# Mutating a minibinder against a Streptomyces HAD family phosphatase

The target was a HAD family phosphatase from Streptomyces: MPTARRIVLFDLFGVIARQQSPGAQEKMAARCQAPTEDFTAAYWACRPPYDAGRLSATEYWTAVLGRLCRPADPDTVEELRLTDIDSWSRVDGRMVAYVRSLRETAEVALLSNIPADHADAFLAAQPWLHELDLVALSGRIKVAKPDPAAFLH

The starting minibinder was: SDLSLELDDKKIRLKVDKIIITINFDDDDDDDEKEVIIEKLDGTELARDRVKLNEPYKANLPGYNPVTIKIPDNEIIIDIGN

The predicted pose of the binder on its target:
Amino acid sequence: MPTARRIVLFDLFGVIARQQSPGAQEKMAARCQAPTEDFTAAYWACRPPYDAGRLSATEYWTAVLGRLCRPADPDTVEELRLTDIDSWSRVDGRMVAYVRSLRETAEVALLSNIPADHADAFLAAQPWLHELDLVALSGRIKVAKPDPAAFLH
Amino acid sequence: SDLSLELDDKKIRLKVDKIIITINFDDDDDDDEKEVIIEKLDGTELARDRVKLNEPYKANLPGYNPVTIKIPDNEIIIDIGN
């Protein structure tokens, strides 16, 4: 007996999320009193373990600020954290509609390497994600979808 | 639900339909190909191959539903039971 199933897995940042908001790097660099070029270099140099979910936001921003020779006081860390989260929050509505429509003919999973605090913010801001069959974000443990009406976590 | 996923920075492991499909991205020598391994739940290998991006790969798995995998940019499409 044939059991036809189609499963489509999407990368969040290659399909649905727009690129970082223009000006976000300049805004964060200004908060650090650093040239944008120096800030951007530190931002990306420290990024891979954070995107993999292996660093807390405090650990990440402390490392970035250390490369810039700036103190990692809690207010600066929190402002950078929130600005960074906001800068990645924009989604392509046509791609969202496309992904949601695929559930008519396929099981749909979203996956991404994303820091835990970014993952929490994205899940809160994008309620349509609870309609997908699986959401696997590296900063959060992937969850099998137990019920169409339930949150995936 | 029988669908679950493990993700790290080098691998995607999908458990579905009593098999495990692993797609390995840690192969710098073949930019256009990714290693795919299909296993029984107990870890016994059913298939192992290198899959070119954007080309359908079909695995006939005796005793299991056949699997077709296509890996376009930023997507992975898996058909089971064609």

Every structure and binding outcome described here was computed, and none was measured.

1. If I had to sum up the prediction for binder mutations L7->V + I78->T, it'd be "much worse" than the starting design, the first baseline. Binder L7, in strand 1, had rested against target L111 and S112, while I78, in strand 8, shared a backbone hydrogen bond with target I7. The mutant could not be placed reliably on the target. Shortening one side chain and making the other polar may have removed too much hydrophobic surface. Neither mutation was kept.

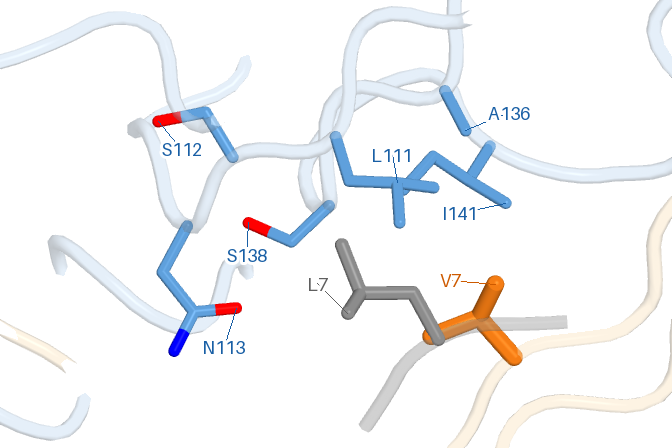
L7->V beside target L111, S112 and A136, with the old side chain in gray, the new one in orange and target residues in blue. The close-ups each come from a single predicted structure, whose polar contacts are dashed; the text goes by what most predictions agree on, which may be fewer bonds.

2. The model suggested that S1->G + D2->V + D79->A + G81->D may render the binder far less potent at binding than the baseline. Binder D2 and D79 had formed salt bridges with target R5 and R6, and both bridges disappeared. The new V2 lay against target I7 and made a backbone hydrogen bond to target E107, while binder D17 picked up target R5. Positions 1 and 81 only grazed the target. No new bridge reached target R6, which may have mattered, and the mutant was dropped.

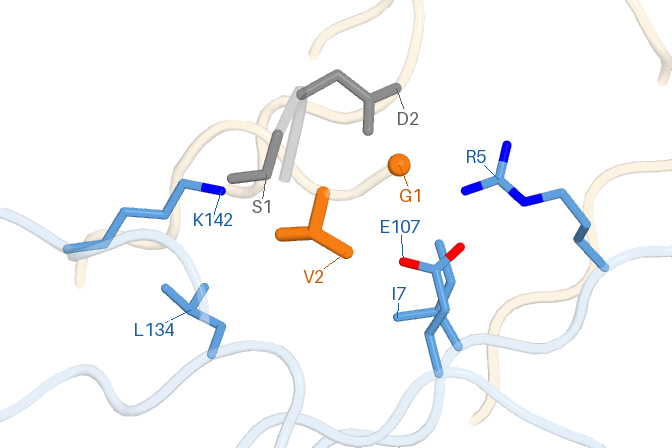
D2->V and S1->G near target R5, I7 and E107, with the old binder overlaid on the new pose.

3. The L3->F + L5->F + N74->F + I78->L mutant was predicted to engage the target less strongly than the baseline did. Binder F3 reached more of the target than L3 had, and L78 added contact with target L9. However, F5 traded target L9 for A109, and F74 gave up a hydrogen bond to target G14 to lie against target F10 and V15. The rings may have fitted poorly despite their extra hydrophobic surface. The baseline stood.

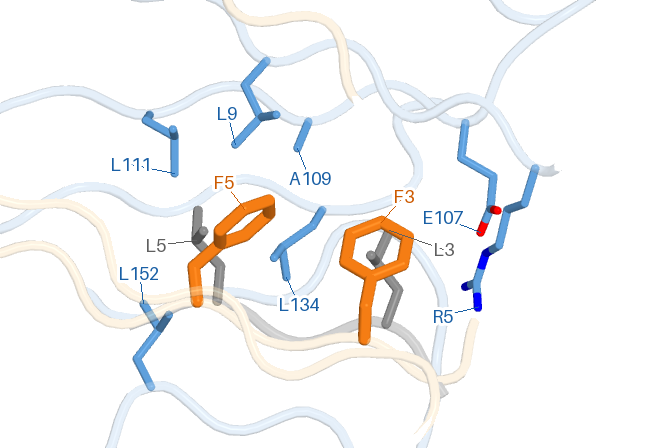
L5->F and L3->F among target L9, E107, A109, L111 and L134.

4. In a word, the prediction for D26->A + A47->F + N74->G + I78->V was "better". Binder N74, in the loop before strand 8, had hydrogen-bonded to the backbone of target G14. G74 instead made a backbone-to-backbone bond with target D11, so glycine's flexibility may have let the strand pairing run further. Binder V78 kept the bond to target I7, and valine generally suits strands. Positions 26 and 47 had no lasting target contact. No single mutation could be credited, and all four entered the baseline.

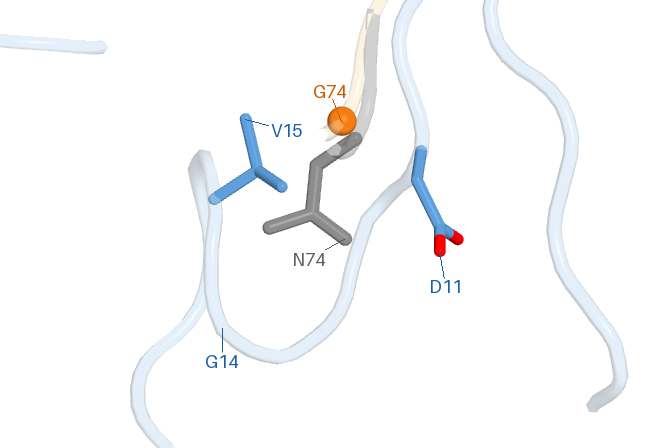
N74->G beside target D11, G14 and V15.

5. The computation suggested that S1->N + L7->W + I76->F + I80->Q may make the binder much less potent than the new baseline. Binder I76 and I80 had made backbone bonds with target L9 and R5, and I76 also nestled against that leucine. Binder L7 had only brushed the target, and S1 had no stable contact. No dependable complex emerged, perhaps because the bulky rings crowded the interface, and the mutations were discarded.

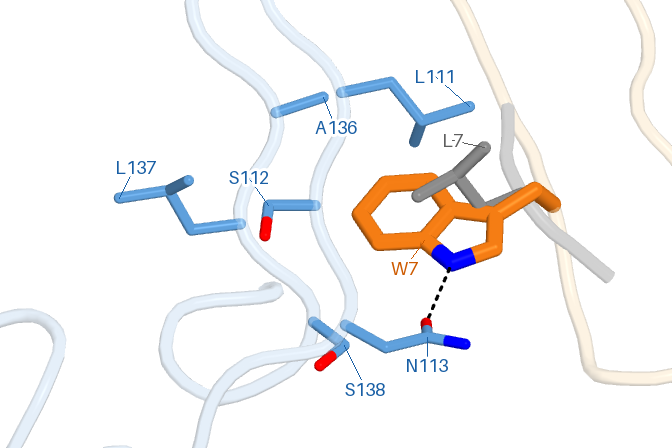
L7->W near target L111, S112 and A136.

6. The L7->F + L14->K + N65->V + I77->T mutant engaged the target far less strongly in the model than the baseline did. Binder L14, in strand 2, had touched target I7, and binder I77 had lain across target R6 and V8. Putting a charge and a hydroxyl into these contacts could have been costly, although the mutant's placement was too uncertain to tell. It went no further.

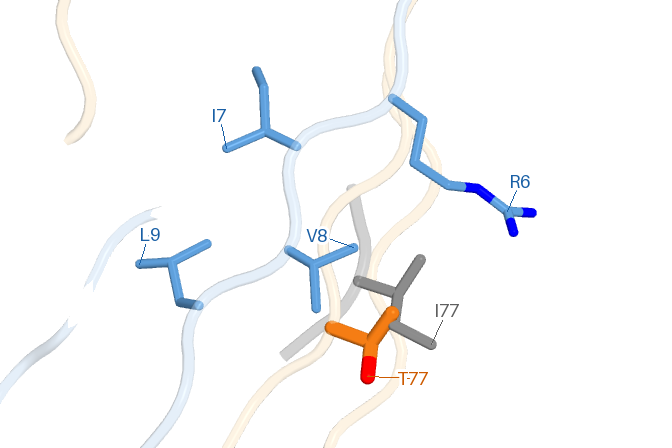
I77->T near target R6 and V8, with the mutant overlaid on the baseline's pose.

7. My short verdict on L3->I + L5->Y + I12->E + D79->Y, as predicted, would be "far worse". Binder L5 had sat among target L9, L111, L134 and A136, with binder I12 also on L111 and binder L3 on target I7 and E107. Glutamate at position 12 brought a charge to that greasy patch, while tyrosine at 79 removed the charge that had paired with target R6. Either might explain why no credible binding mode was found. The baseline was unchanged.

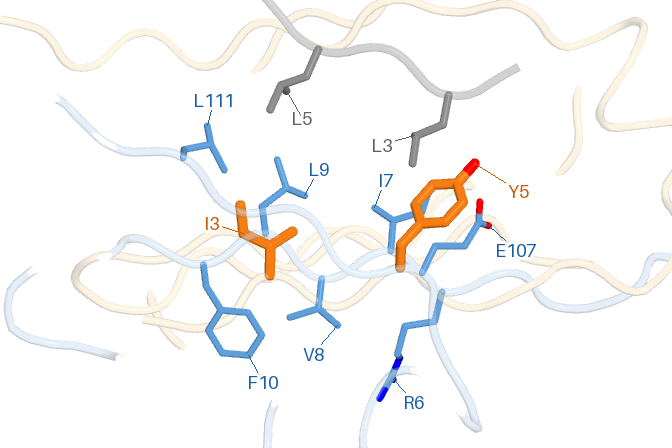
L5->Y and L3->I near target I7, L9, E107 and L111, overlaid on the baseline's pose.

8. By the prediction, D17->M + D79->Q may leave the binder much less potent than the baseline. Binder M17, in a loop, settled against target R5, which D17 had only skimmed. Q79 touched target A4 but lost the salt bridge and packing with target R6, and binder I76 lost its packing against target L9. Glutamine is polar but neutral, so the result hinted that the charge at 79 mattered, though the mutation at 17 could have contributed. Both were rejected.

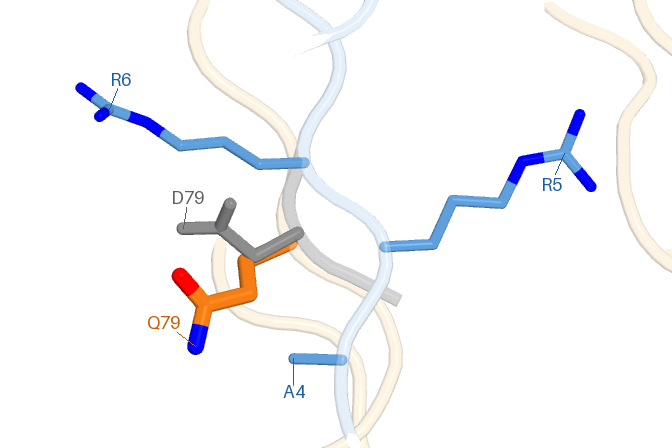
D79->Q beside target A4, R5 and R6.

9. The D2->E + I80->V mutant was computed to engage the target about as strongly as the baseline did. Binder E2 lost the salt bridge to target R5, but binder D17 formed one, and binder S1 added a backbone hydrogen bond to the same arginine. These exchanges may have cancelled out. V80 preserved the backbone bond to target R5, as one might expect from another beta-branched residue. With no clear gain, the baseline stayed.

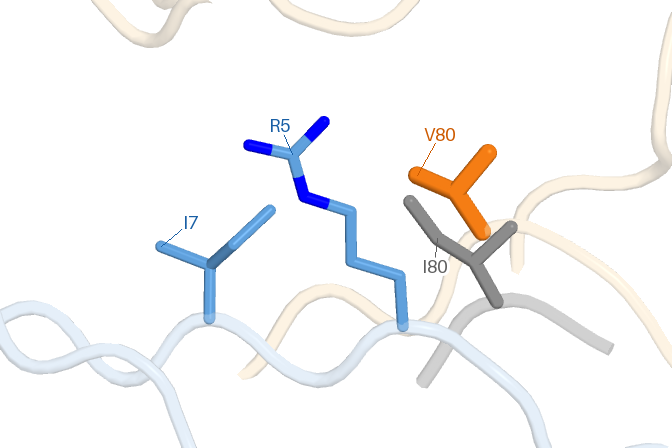
I80->V beside target R5 and I7.

10. One word for the predicted effect of L5->I + N65->F would be "worse". Binder I5 still reached target L9, L111 and L134 but no longer A136, and binder L14 came away from target I7. Loop position 65 had no steady contact before or after, making position 5 the likelier cause. Isoleucine branches closer to the backbone than leucine and may have filled the patch less well. Neither mutation was retained.

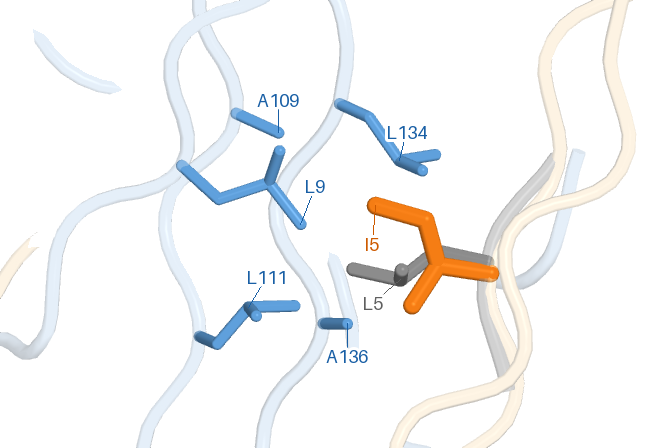
L5->I among target L9, L111, L134 and A136.

11. The model indicated that K15->R + E75->V may render the binder more potent than the baseline. Binder position 75, in strand 8, lay against target F10 both before and after. Valine plausibly offered that aromatic ring a better partner than charged glutamate, while also favoring a strand. Position 15 made no lasting target contact, though an indirect effect could not be excluded. Binder L14 and I77 lost contact with target I7 and V8, respectively, yet the pair was carried into the baseline.

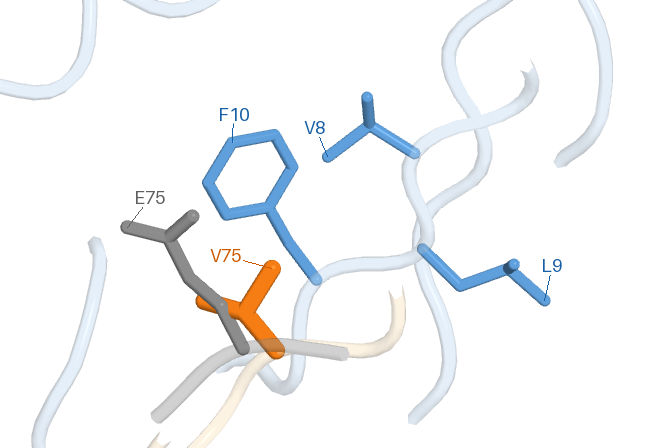
E75->V beside target V8, L9 and F10.

12. The D2->N + L14->V + V78->A + D79->S mutant was expected to engage the target far less strongly than the updated baseline did. It removed the acids that had bridged to target R5 and R6, and trimmed binder V78 in the middle of the paired strand. Binder L14 no longer had a steady target contact, but may have supported the fold. Without a trustworthy pose, these effects could not be separated, and the mutant was set aside.

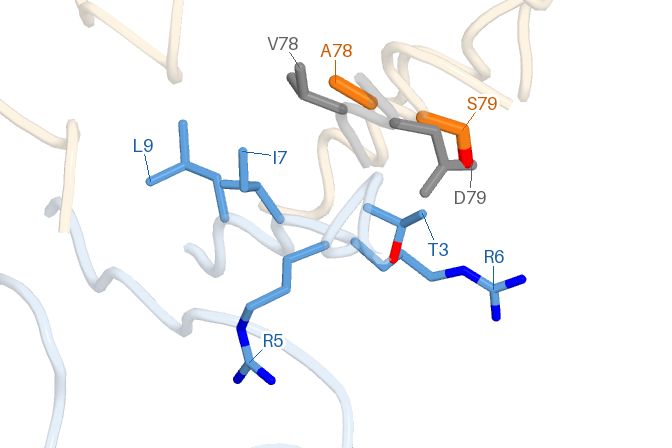
V78->A and D79->S near target R5, R6, I7 and L9.

13. Summed up in a word, the computed effect of E6->D + D9->Q was "neutral". Binder E6, in strand 1, had just grazed target F151, and the shorter D6 had no stable contact. Loop position 9 brushed target N113 with either side chain. Both positions seemed too peripheral for these mild swaps to matter, and the baseline remained.

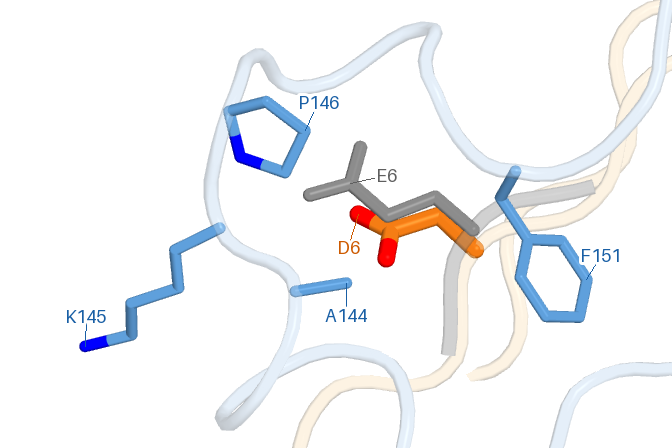
E6->D near target K145, P146 and F151.

14. According to the model, E6->A + V78->W may make the binder far less potent than the baseline. Binder V78 had been backbone-bonded to target I7, and the mutant found no convincing position on the target. Since the previous mutant had lost the light contact at position 6 without evident cost, tryptophan was the stronger suspect, possibly too large to let the strands meet. Both mutations were dropped.

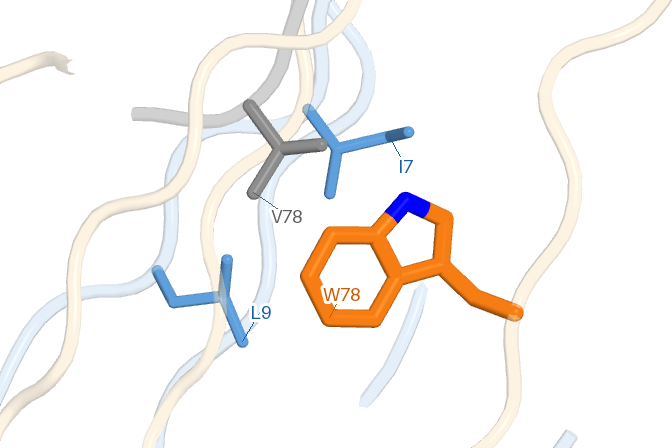
V78->W beside target I7 and L9, overlaid on the baseline's pose.

15. The D9->Q + I76->V + V78->A + N82->I mutant was predicted to engage the target much more weakly than the baseline did. Binder D9 and N82 had made only glancing contacts, whereas I76 and V78 had paired with target L9 and I7. No reliable pose remained. Backbone bonds probably needed enough side-chain bulk around them, and shrinking both strand residues may have taken it away. The baseline held.

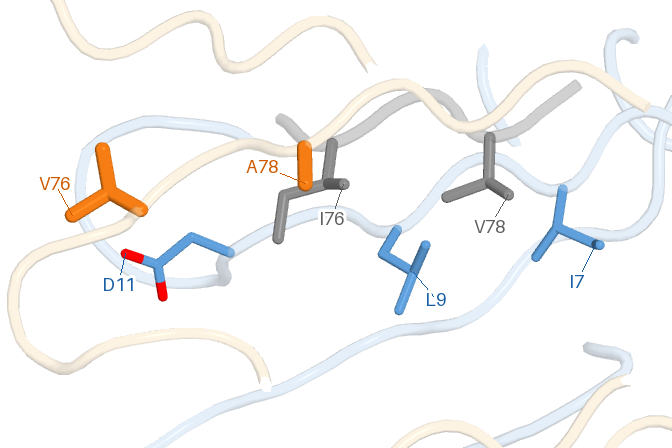
I76->V and V78->A near target I7, L9 and D11, overlaid on the baseline's pose.

16. If I had to sum up the forecast for I12->F + R13->W, it'd be "much worse". In strand 2, binder I12 had leaned on target L111, and R13 had lightly touched target F151. The mutant's placement was uncertain, so there were no new contacts to interpret. Two large rings may have disturbed the interface or the binder's own fold, and neither was kept.

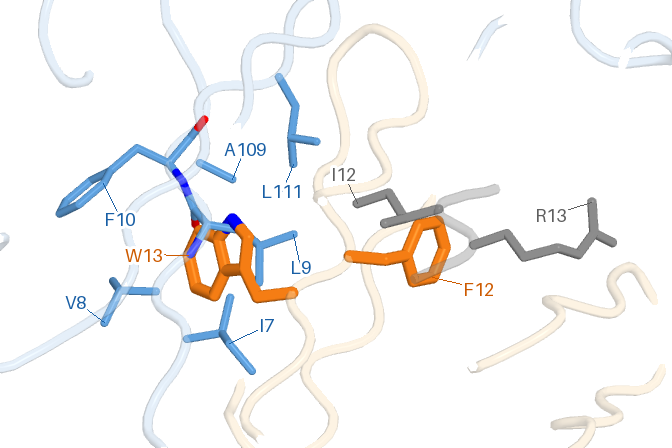
I12->F and R13->W near target L9, F10 and L111, overlaid on the baseline's pose.

17. The prediction was that L14->R + G81->Q may render the binder far less potent than the baseline. Binder L14 had no steady target contact and G81 only skimmed target A4, so the contacts did not explain the loss of a reliable pose. Arginine may have disrupted hydrophobic packing within the binder, or position 81 may have needed glycine's flexibility. The mutant was discarded.

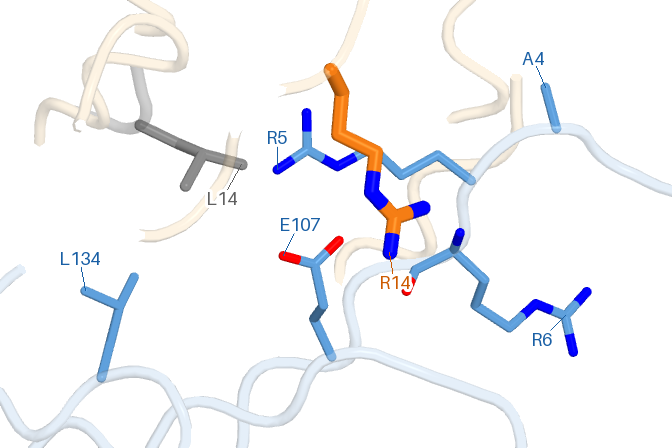
L14->R near target R5, E107 and L134, overlaid on the baseline's pose.

The best design was mutant 11, which carried K15->R + D26->A + A47->F + N74->G + E75->V + I78->V. It was predicted to bind far better than the start, with a confidently modelled interface.

Its sequence was: SDLSLELDDKKIRLRVDKIIITINFADDDDDDEKEVIIEKLDGTELFRDRVKLNEPYKANLPGYNPVTIKIPDGVIIVDIGN

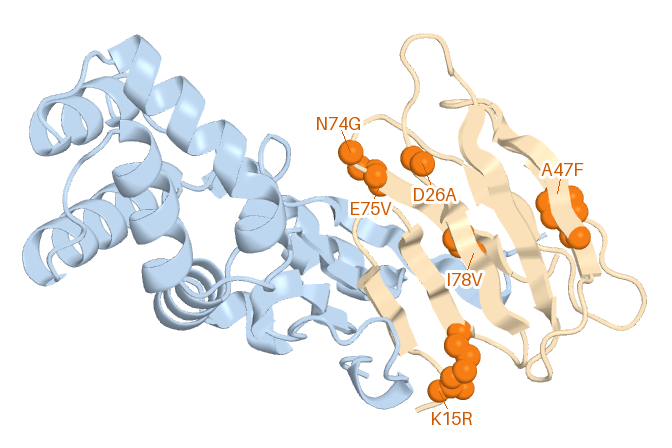
The whole final complex, with the target in pale blue, the binder in pale orange and side chains that differ from the start as orange spheres.

The predictions favored a binder that laid a strand alongside the target's N-terminal strand, with binder G74, I76, V78 and I80 making backbone bonds to target D11, L9, I7 and A4/R5, respectively. The preferred pattern was glycine at 74, followed by medium-sized, beta-branched hydrophobic residues, including V75 against target F10 and I77 against target R6. Beside that strand, binder L3, L5, L7, I12 and V16 covered the hydrophobic patch of target I7, L9, L111, L134 and A136, with leucine the favored residue at 5. Acids completed the interface: binder D79 paired with target R6, and D2 with target R5, a role that binder D17 seemed able to take over.

The predictions argued against aromatic residues at binder positions 5, 7, 12, 76 and 78, against alanine or threonine at 78, against charges at 12 and 14, and against giving up the aspartate at 79. Because every mutant combined several mutations, these were patterns across designs, and no single substitution was tested alone.